Student: What surface does the binder cover on this target, an SRPBCC family protein from Thermoproteaceae? Here are the sequences.

Target: MLGAIKFKVERRIDDPDAVWSRLSDLEQMPRYWGGHRVVRIVGRRSGILQLEIQFAFPGPLNRGRAEAAVDEANREVLINYIDGPFTGVVKNYVRGDVVASEWDILLKPLFLPMKPWVVSHFRKGAESALERLAKGNALP

Starting minibinder, 63 residues: MKFTKKNAVIVLAVLVGLRNDPRMSADDKKDLDKHIDKLLKKFAKKFKVTEEELKKEVKELMK

The predicted pose of the binder on its target:
């Protein structure tokens, strides 16, 4: 698949409980995930959260929708991006003394020419987000 | 789906807009500028226009 992007990043953490609390608070994602400018819970159905997202670039194409499930027992947040500049699944979780983010997404065809930059940028962004989550160092 | 010059202008506008994000580090901006320049050259050649013409169209789209 030409637009397919798959990667996993992870980081050791000292305080799994604090990191989980930050990771699972979805409306606070912009504080840690630099690529998300706004995340809003606009609905909830049987534990599935309906999200509206504004991504960190200008213009009418910077909006998207997602569905998220927060699994407290397994300390896992599964986000299914349904509409926007990309679709697909991101899984963020705490396991033992590790926080991880696994990405399996598909870029919309319009954005294929920037795919090499997107892959690098998203991986670096996820690594930075895990660092911020680990340290409790929110973005301004 | 055919990739058009209009699509190229939109892609460039997205990248230029990302460059202006105050939350982006200087290193990321430098890397992004390299990609913008590379795409400008590629698209100018592909669509048989100048880089300046594309830049002008990007600025007009971002108004």
């Amino acid at each position: 698949m030409l637009g397919a992007i798959k990667f996993k990043v992870e980081r050791r953490i000292d305080d799994p409980d604090a990191v989980w609390s930050r990771l699972s608070d979805l409306e606070q994602m912009p504080r840690y995930w630099g690529g998300h400018r706004v995340v809003r819970i606009v609905g909830r159905r049987s534990g599935i959260l309906q999200l509206e997202i504004q991504f960190a670039f200008p213009g009418p194409l910077n909006r998207g929708r997602a569905e998220a499930a927060v699994d407290e027992a397994n300390r896992e947040v599964l986000i299914n991006y349904i509409d926007g500049p990309f679709t697909g699944v991101v899984k963020n979780y705490v396991r033992g003394d590790v926080v991880a983010s696994e990405w399996d997404i598909l870029l919309k065809p319009l954005f294929l020419p920037m795919k090499p930059w997107v892959v690098s940028h998203f991986r670096k962004g996820a690594e930075s987000a895990l660092e911020r989550l680990a340290k409790g160092n929110a973005l301004p | 789906m055919k990739f058009t010059k209009k699509n190229a202008v939109i892609v460039l506008a997205v990248l230029v807009g990302l460059r202006n994000d105050p939350r982006m580090s200087a290193d990321d901006k430098k890397d992004l500028d390299k990609h913008i320049d590379k795409l400008l050259k590629k698209f100018a050649k592909k669509f048989k226009v100048t880089e300046e013409e594309l830049k002008k169209e990007v600025k007009e789209l971002m108004k």

Tutor: It covers a helical stretch and the neighbouring loops, a surface rich in aromatic residues, leucines and prolines. All structures and binding outcomes here are computed, not measured.

Student: What happens with I10→Y, in the binder's first helix?

Tutor: It is predicted to boost binding greatly, and becomes the running best. The starting design has no reliable placement on the target. Now Y10 hydrogen-bonds to the backbone of target P58 and L61 and lies against G59, P60, L61, L110 and F111. Tyrosine probably suits this spot because it pairs a broad ring with a hydroxyl that can reach exposed loop backbone.

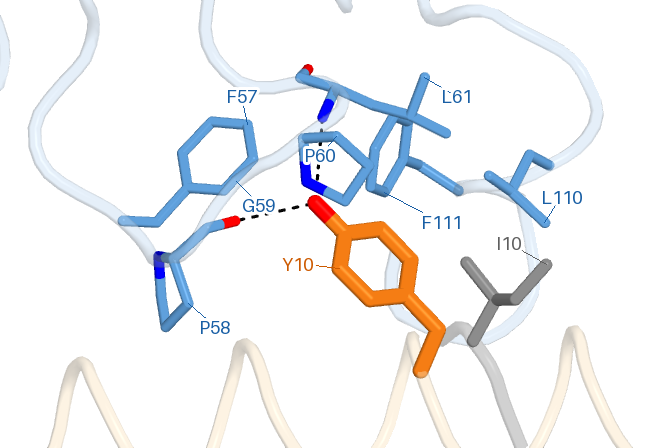
Binder I10→Y, with the old side chain gray, the new one orange, and target residues including P58, L61 and F111 blue. In every panel, a dashed line is a polar contact in that particular model; a bond that most other predictions lack is treated as absent in the text.

Student: What about adding F3→L in a binder loop and D31→Y in the second helix?

Tutor: Predicted affinity falls sharply, so neither is kept. Binder F3 rests on target P113, and binder D31 forms a salt bridge with target K124. Without that ring and that charge, the variant has no dependable binding mode, though either substitution could be responsible.

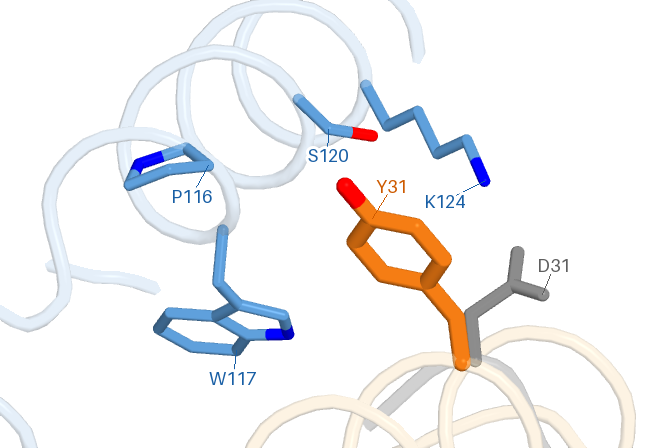
Binder D31→Y, shown with target P116, W117, S120 and K124.

Student: And Y10→H together with V14→Y?

Tutor: A large predicted loss, and the running best stands. Histidine may be too short to reproduce tyrosine's backbone hydrogen bonds, while a bulky ring may not fit where binder V14 meets target F57 and M114. Both are inferences, since the variant cannot be placed with confidence.

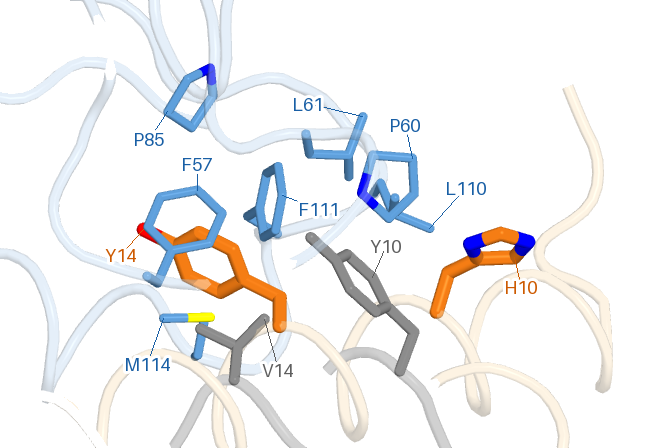
Binder Y10→H and V14→Y, with target residues including F57, L61, F111 and M114.

Student: How does Y10→I fare with F43→Y, in the second helix?

Tutor: The pair is expected to reduce affinity greatly and is dropped. No convincing complex emerges. Binder F43 normally touches target P113, but undoing the tyrosine that holds the target's loop could be explanation enough.

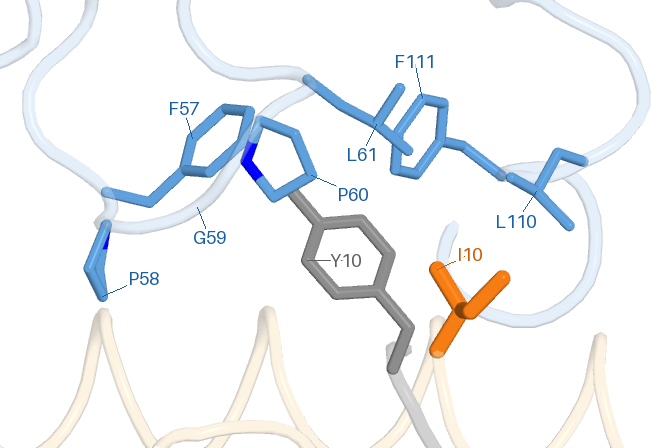
Binder Y10→I beside target F57 through L61, L110 and F111.

Student: Suppose Y10→I comes with L32→A instead?

Tutor: That is predicted to diminish binding, so the running best is unchanged. Binder I10 only grazes target L61 and L110, and the tyrosine's hydrogen bonds are gone. In the second helix, A32 still reaches target W117 as leucine does, and binder V14 picks up target F111. The contacts point toward position 10, without excluding a cost from the alanine.

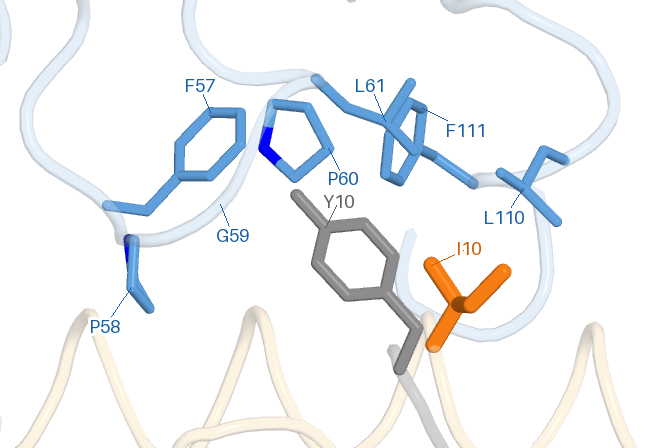
Binder Y10→I, with target residues including P58, L61 and L110.

Student: What do V11→I and L18→F do in the first helix?

Tutor: They are expected to enhance affinity, and both join Y10 in the running best. Binder position 11 keeps target L110 and trades M114 for F111. Binder F18 retains leucine's contacts with target F57 and W117 and adds M114 and H121, so the ring plausibly fills this aromatic patch better. Meanwhile binder D31 loses its salt bridge to target K124, and binder R23 approaches the similarly charged target R132. The gain comes despite those changes and belongs to the pair.

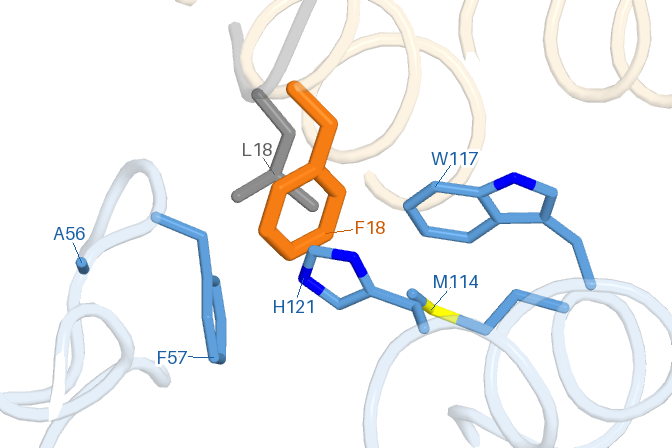
Binder L18→F among target A56, F57, M114, W117 and H121.

Student: How about N7→D in the first helix with H35→F in the second?

Tutor: Predicted affinity rises, and both are carried forward. Binder position 7 touches target L110 either way. Binder position 35 gives up a hydrogen bond to the backbone of target P113, but keeps P116 and W117 and gains M114. Binder I11 also reaches target M114, and binder R23 is no longer close to target R132. Fuller nonpolar packing and less repulsion may outweigh the lost bond, though neither substitution is isolated.

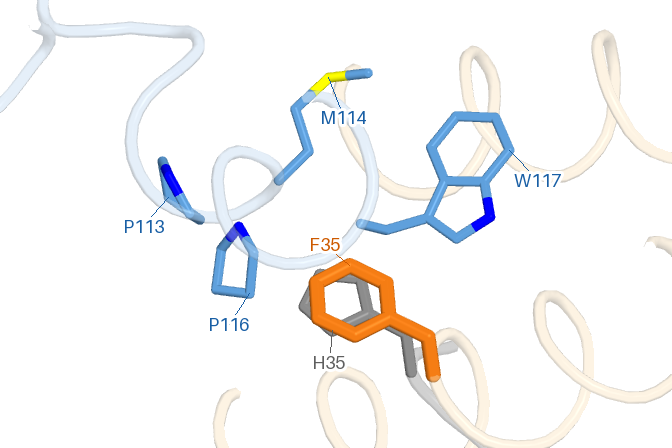
Binder H35→F beside target P113, M114, P116 and W117.

Student: What comes of D7→L with L15→Y?

Tutor: They are predicted to diminish binding severely, and are discarded. Binder D7 lies against target L110, and binder L15, further along the first helix, against target M114 and W117. Tyrosine might crowd that space, but the variant's placement is too uncertain to tell.

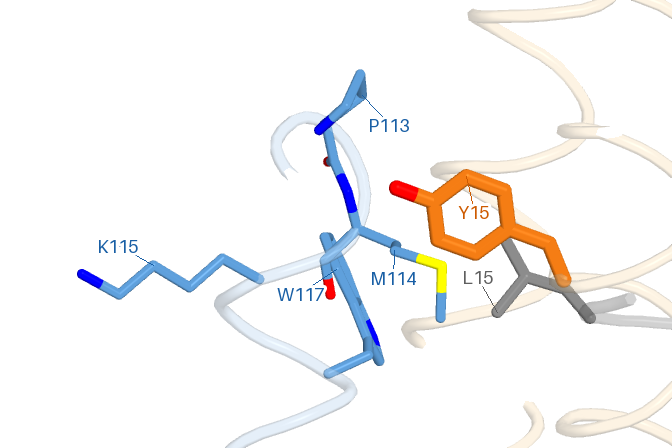
Binder L15→Y with target P113, M114, K115 and W117.

Student: And V14→G combined with F35→I?

Tutor: Predicted affinity falls steeply, leaving the running best in place. No trustworthy arrangement is found. Glycine removes the side chain that meets target F57 and M114 and tends to destabilize helices. Isoleucine may also cover target M114, P116 and W117 less well than a flat ring does.

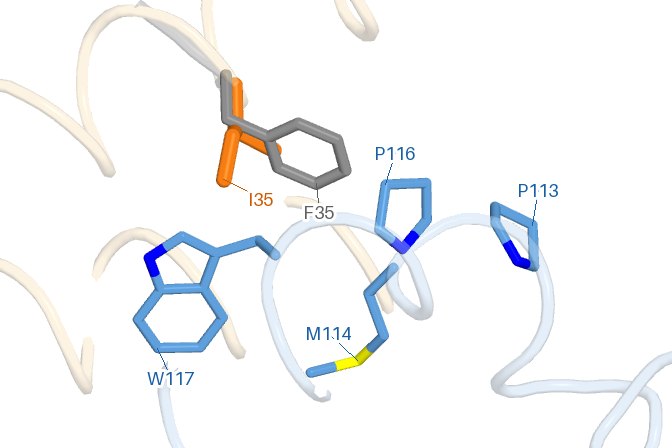
Binder F35→I, with the variant laid onto the earlier design's pose beside target P113, M114, P116 and W117.

Student: What does D28→M do alone, in the second helix?

Tutor: It brings a large predicted loss and is not kept. Binder D28 forms a salt bridge with target K124, whereas uncharged methionine merely brushes target H121. Elsewhere, binder F18 gains target P58, but binder Y10 loses its hydrogen bond to that residue and its contact with target G59, and binder F3 leaves target L110. The charge pair may help position the whole binder.

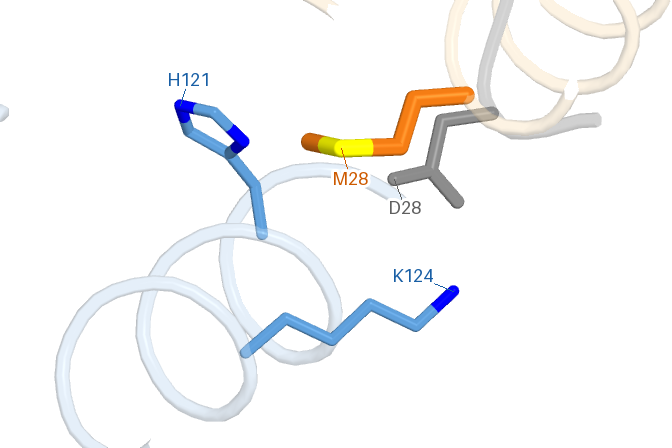
Binder D28→M near target H121 and K124.

Student: How does F35→W compare with the running best?

Tutor: It is expected to reduce affinity greatly, so phenylalanine stays. Tryptophan still meets target P116 and W117 but misses M114, and binder F3 loses target L110. The larger ring probably sits less well here. Histidine at this position also lacks the M114 contact, which suggests that shape matters beyond simply having a ring.

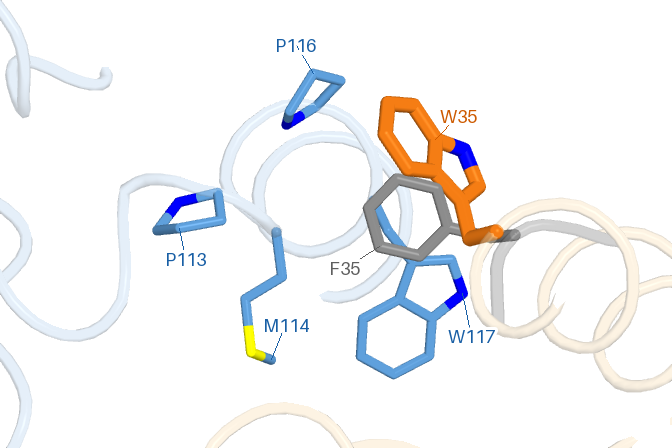
Binder F35→W alongside target P113, M114, P116 and W117.

Student: What about Y10→I with F18→H?

Tutor: A large predicted loss, with neither retained. The variant has no credible docked position. It gives up the hydroxyl that binds the target's loop and puts a smaller, more polar ring where binder F18 meets target F57, M114, W117 and H121. Their separate costs are unknown.

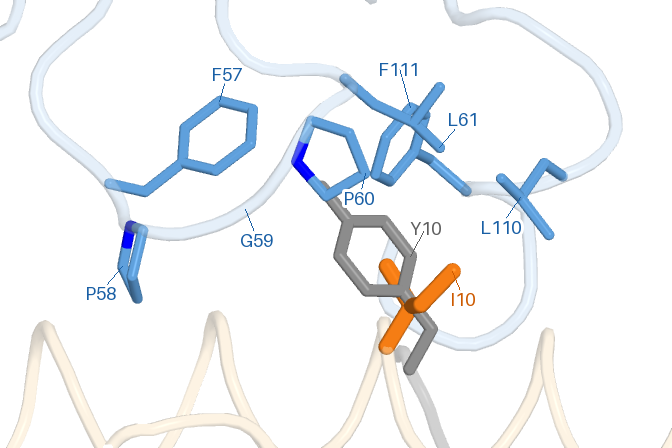
Binder Y10→I, shown with target F57 through L61, L110 and F111.

Student: And F43→Y by itself?

Tutor: Predicted affinity falls, and the running best holds. Phenylalanine rests on target P113, while tyrosine hardly reaches it. Binder F18 also loses target M114, and binder R23 comes near target R132 again. The added hydroxyl may shift the fit without finding a partner on the target.

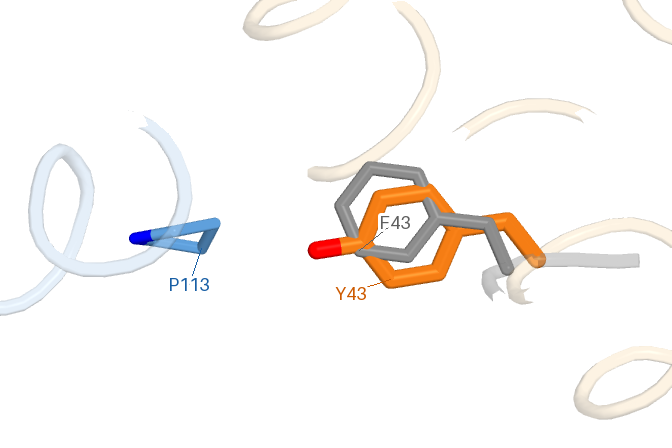
Binder F43→Y next to target P113.

Student: What happens with M24→I, in the loop between the binder's helices?

Tutor: It is predicted to diminish binding, so methionine remains. Binder M24 only skims target W117 and isoleucine makes no consistent contact, so direct contacts explain little. However, binder Y10 loses its hydrogen bond to target P58 and its contact with G59, binder F3 loses target L110, and binder F18 gains target P58. Branching near the backbone might reshape the loop and move the helices.

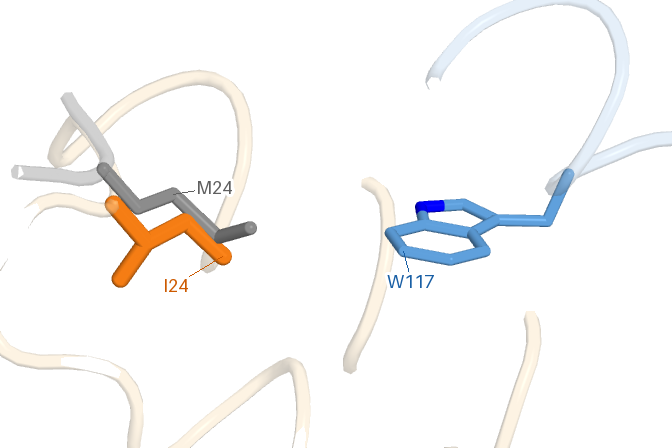
Binder M24→I near target W117.

Student: How do D28→A and F35→W behave together?

Tutor: Predicted affinity falls a long way, and both are set aside. Alanine cannot form the salt bridge to target K124, and tryptophan again misses target M114. Binder F3, F18 and R23 also lose target L110, M114 and L139, respectively. Since F35→W alone gives a large predicted loss, alanine's share is unclear.

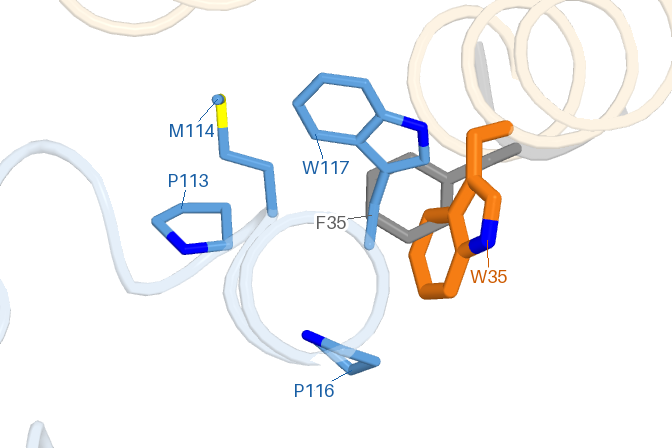
Binder F35→W, shown with target P113, M114, P116 and W117.

Student: And Y10→I paired with M24→Q?

Tutor: That is expected to reduce affinity sharply, and the running best is unchanged. The binder has no well-defined position on the target. Losing tyrosine's hydrogen bonds and packing is a likely cause, although replacing binder M24 may contribute despite its faint contact with target W117.

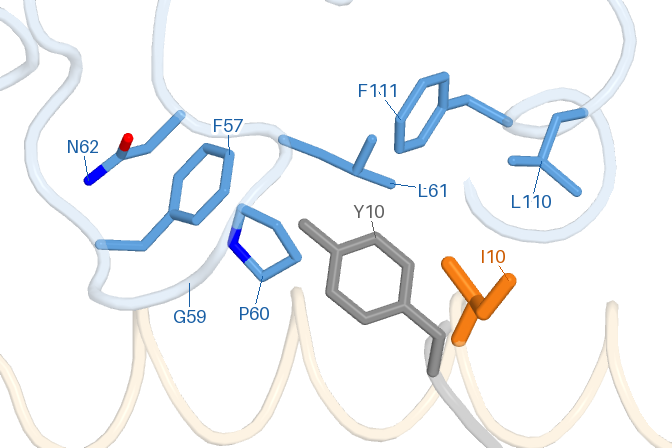
Binder Y10→I with target residues including P60, L61, N62 and F111.

Student: Which design is best overall?

Tutor: The one carrying N7→D, I10→Y, V11→I, L18→F and H35→F. It shows a large predicted gain over the start, with a confidently modelled interface.

Its sequence is: MKFTKKDAVYILAVLVGFRNDPRMSADDKKDLDKFIDKLLKKFAKKFKVTEEELKKEVKELMK

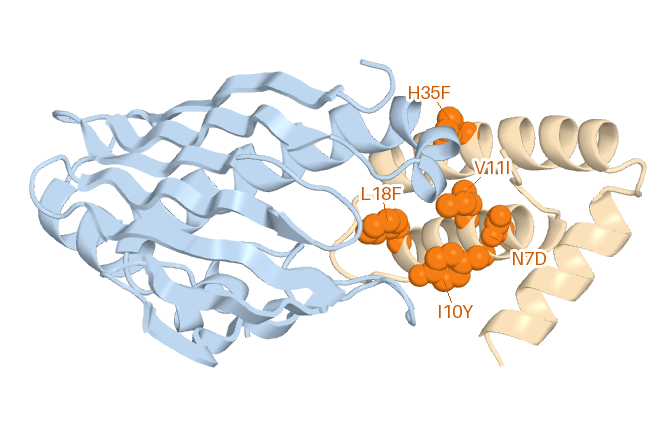
The whole final complex, with the target pale blue, the binder pale orange, and side chains that differ from the start as orange spheres.

Student: So what does this target want from a binder?

Tutor: The predictions favor a closely fitted nonpolar face with polar anchors. The clearest preference is tyrosine at binder position 10, hydrogen-bonding to the backbone of target P58 and L61. Along that helix, binder I11, V14, L15 and F18 together cover target F57, L110, F111, M114, W117 and H121. On the second helix, they favor phenylalanine at 35 against target M114, P116 and W117, phenylalanine at 43 against target P113, and aspartate at 28 opposite target K124. Binder F3 and L32 add packing, and binder R23 hydrogen-bonds to the backbone of target G34.

In the binder, the predictions argue against replacing Y10, removing the charge at 28, enlarging 35 to tryptophan, adding a hydroxyl at 43, or putting isoleucine at 24. Glycine or tyrosine at 14, tyrosine at 15 and histidine at 18 also look unfavorable, though that evidence comes only from paired substitutions.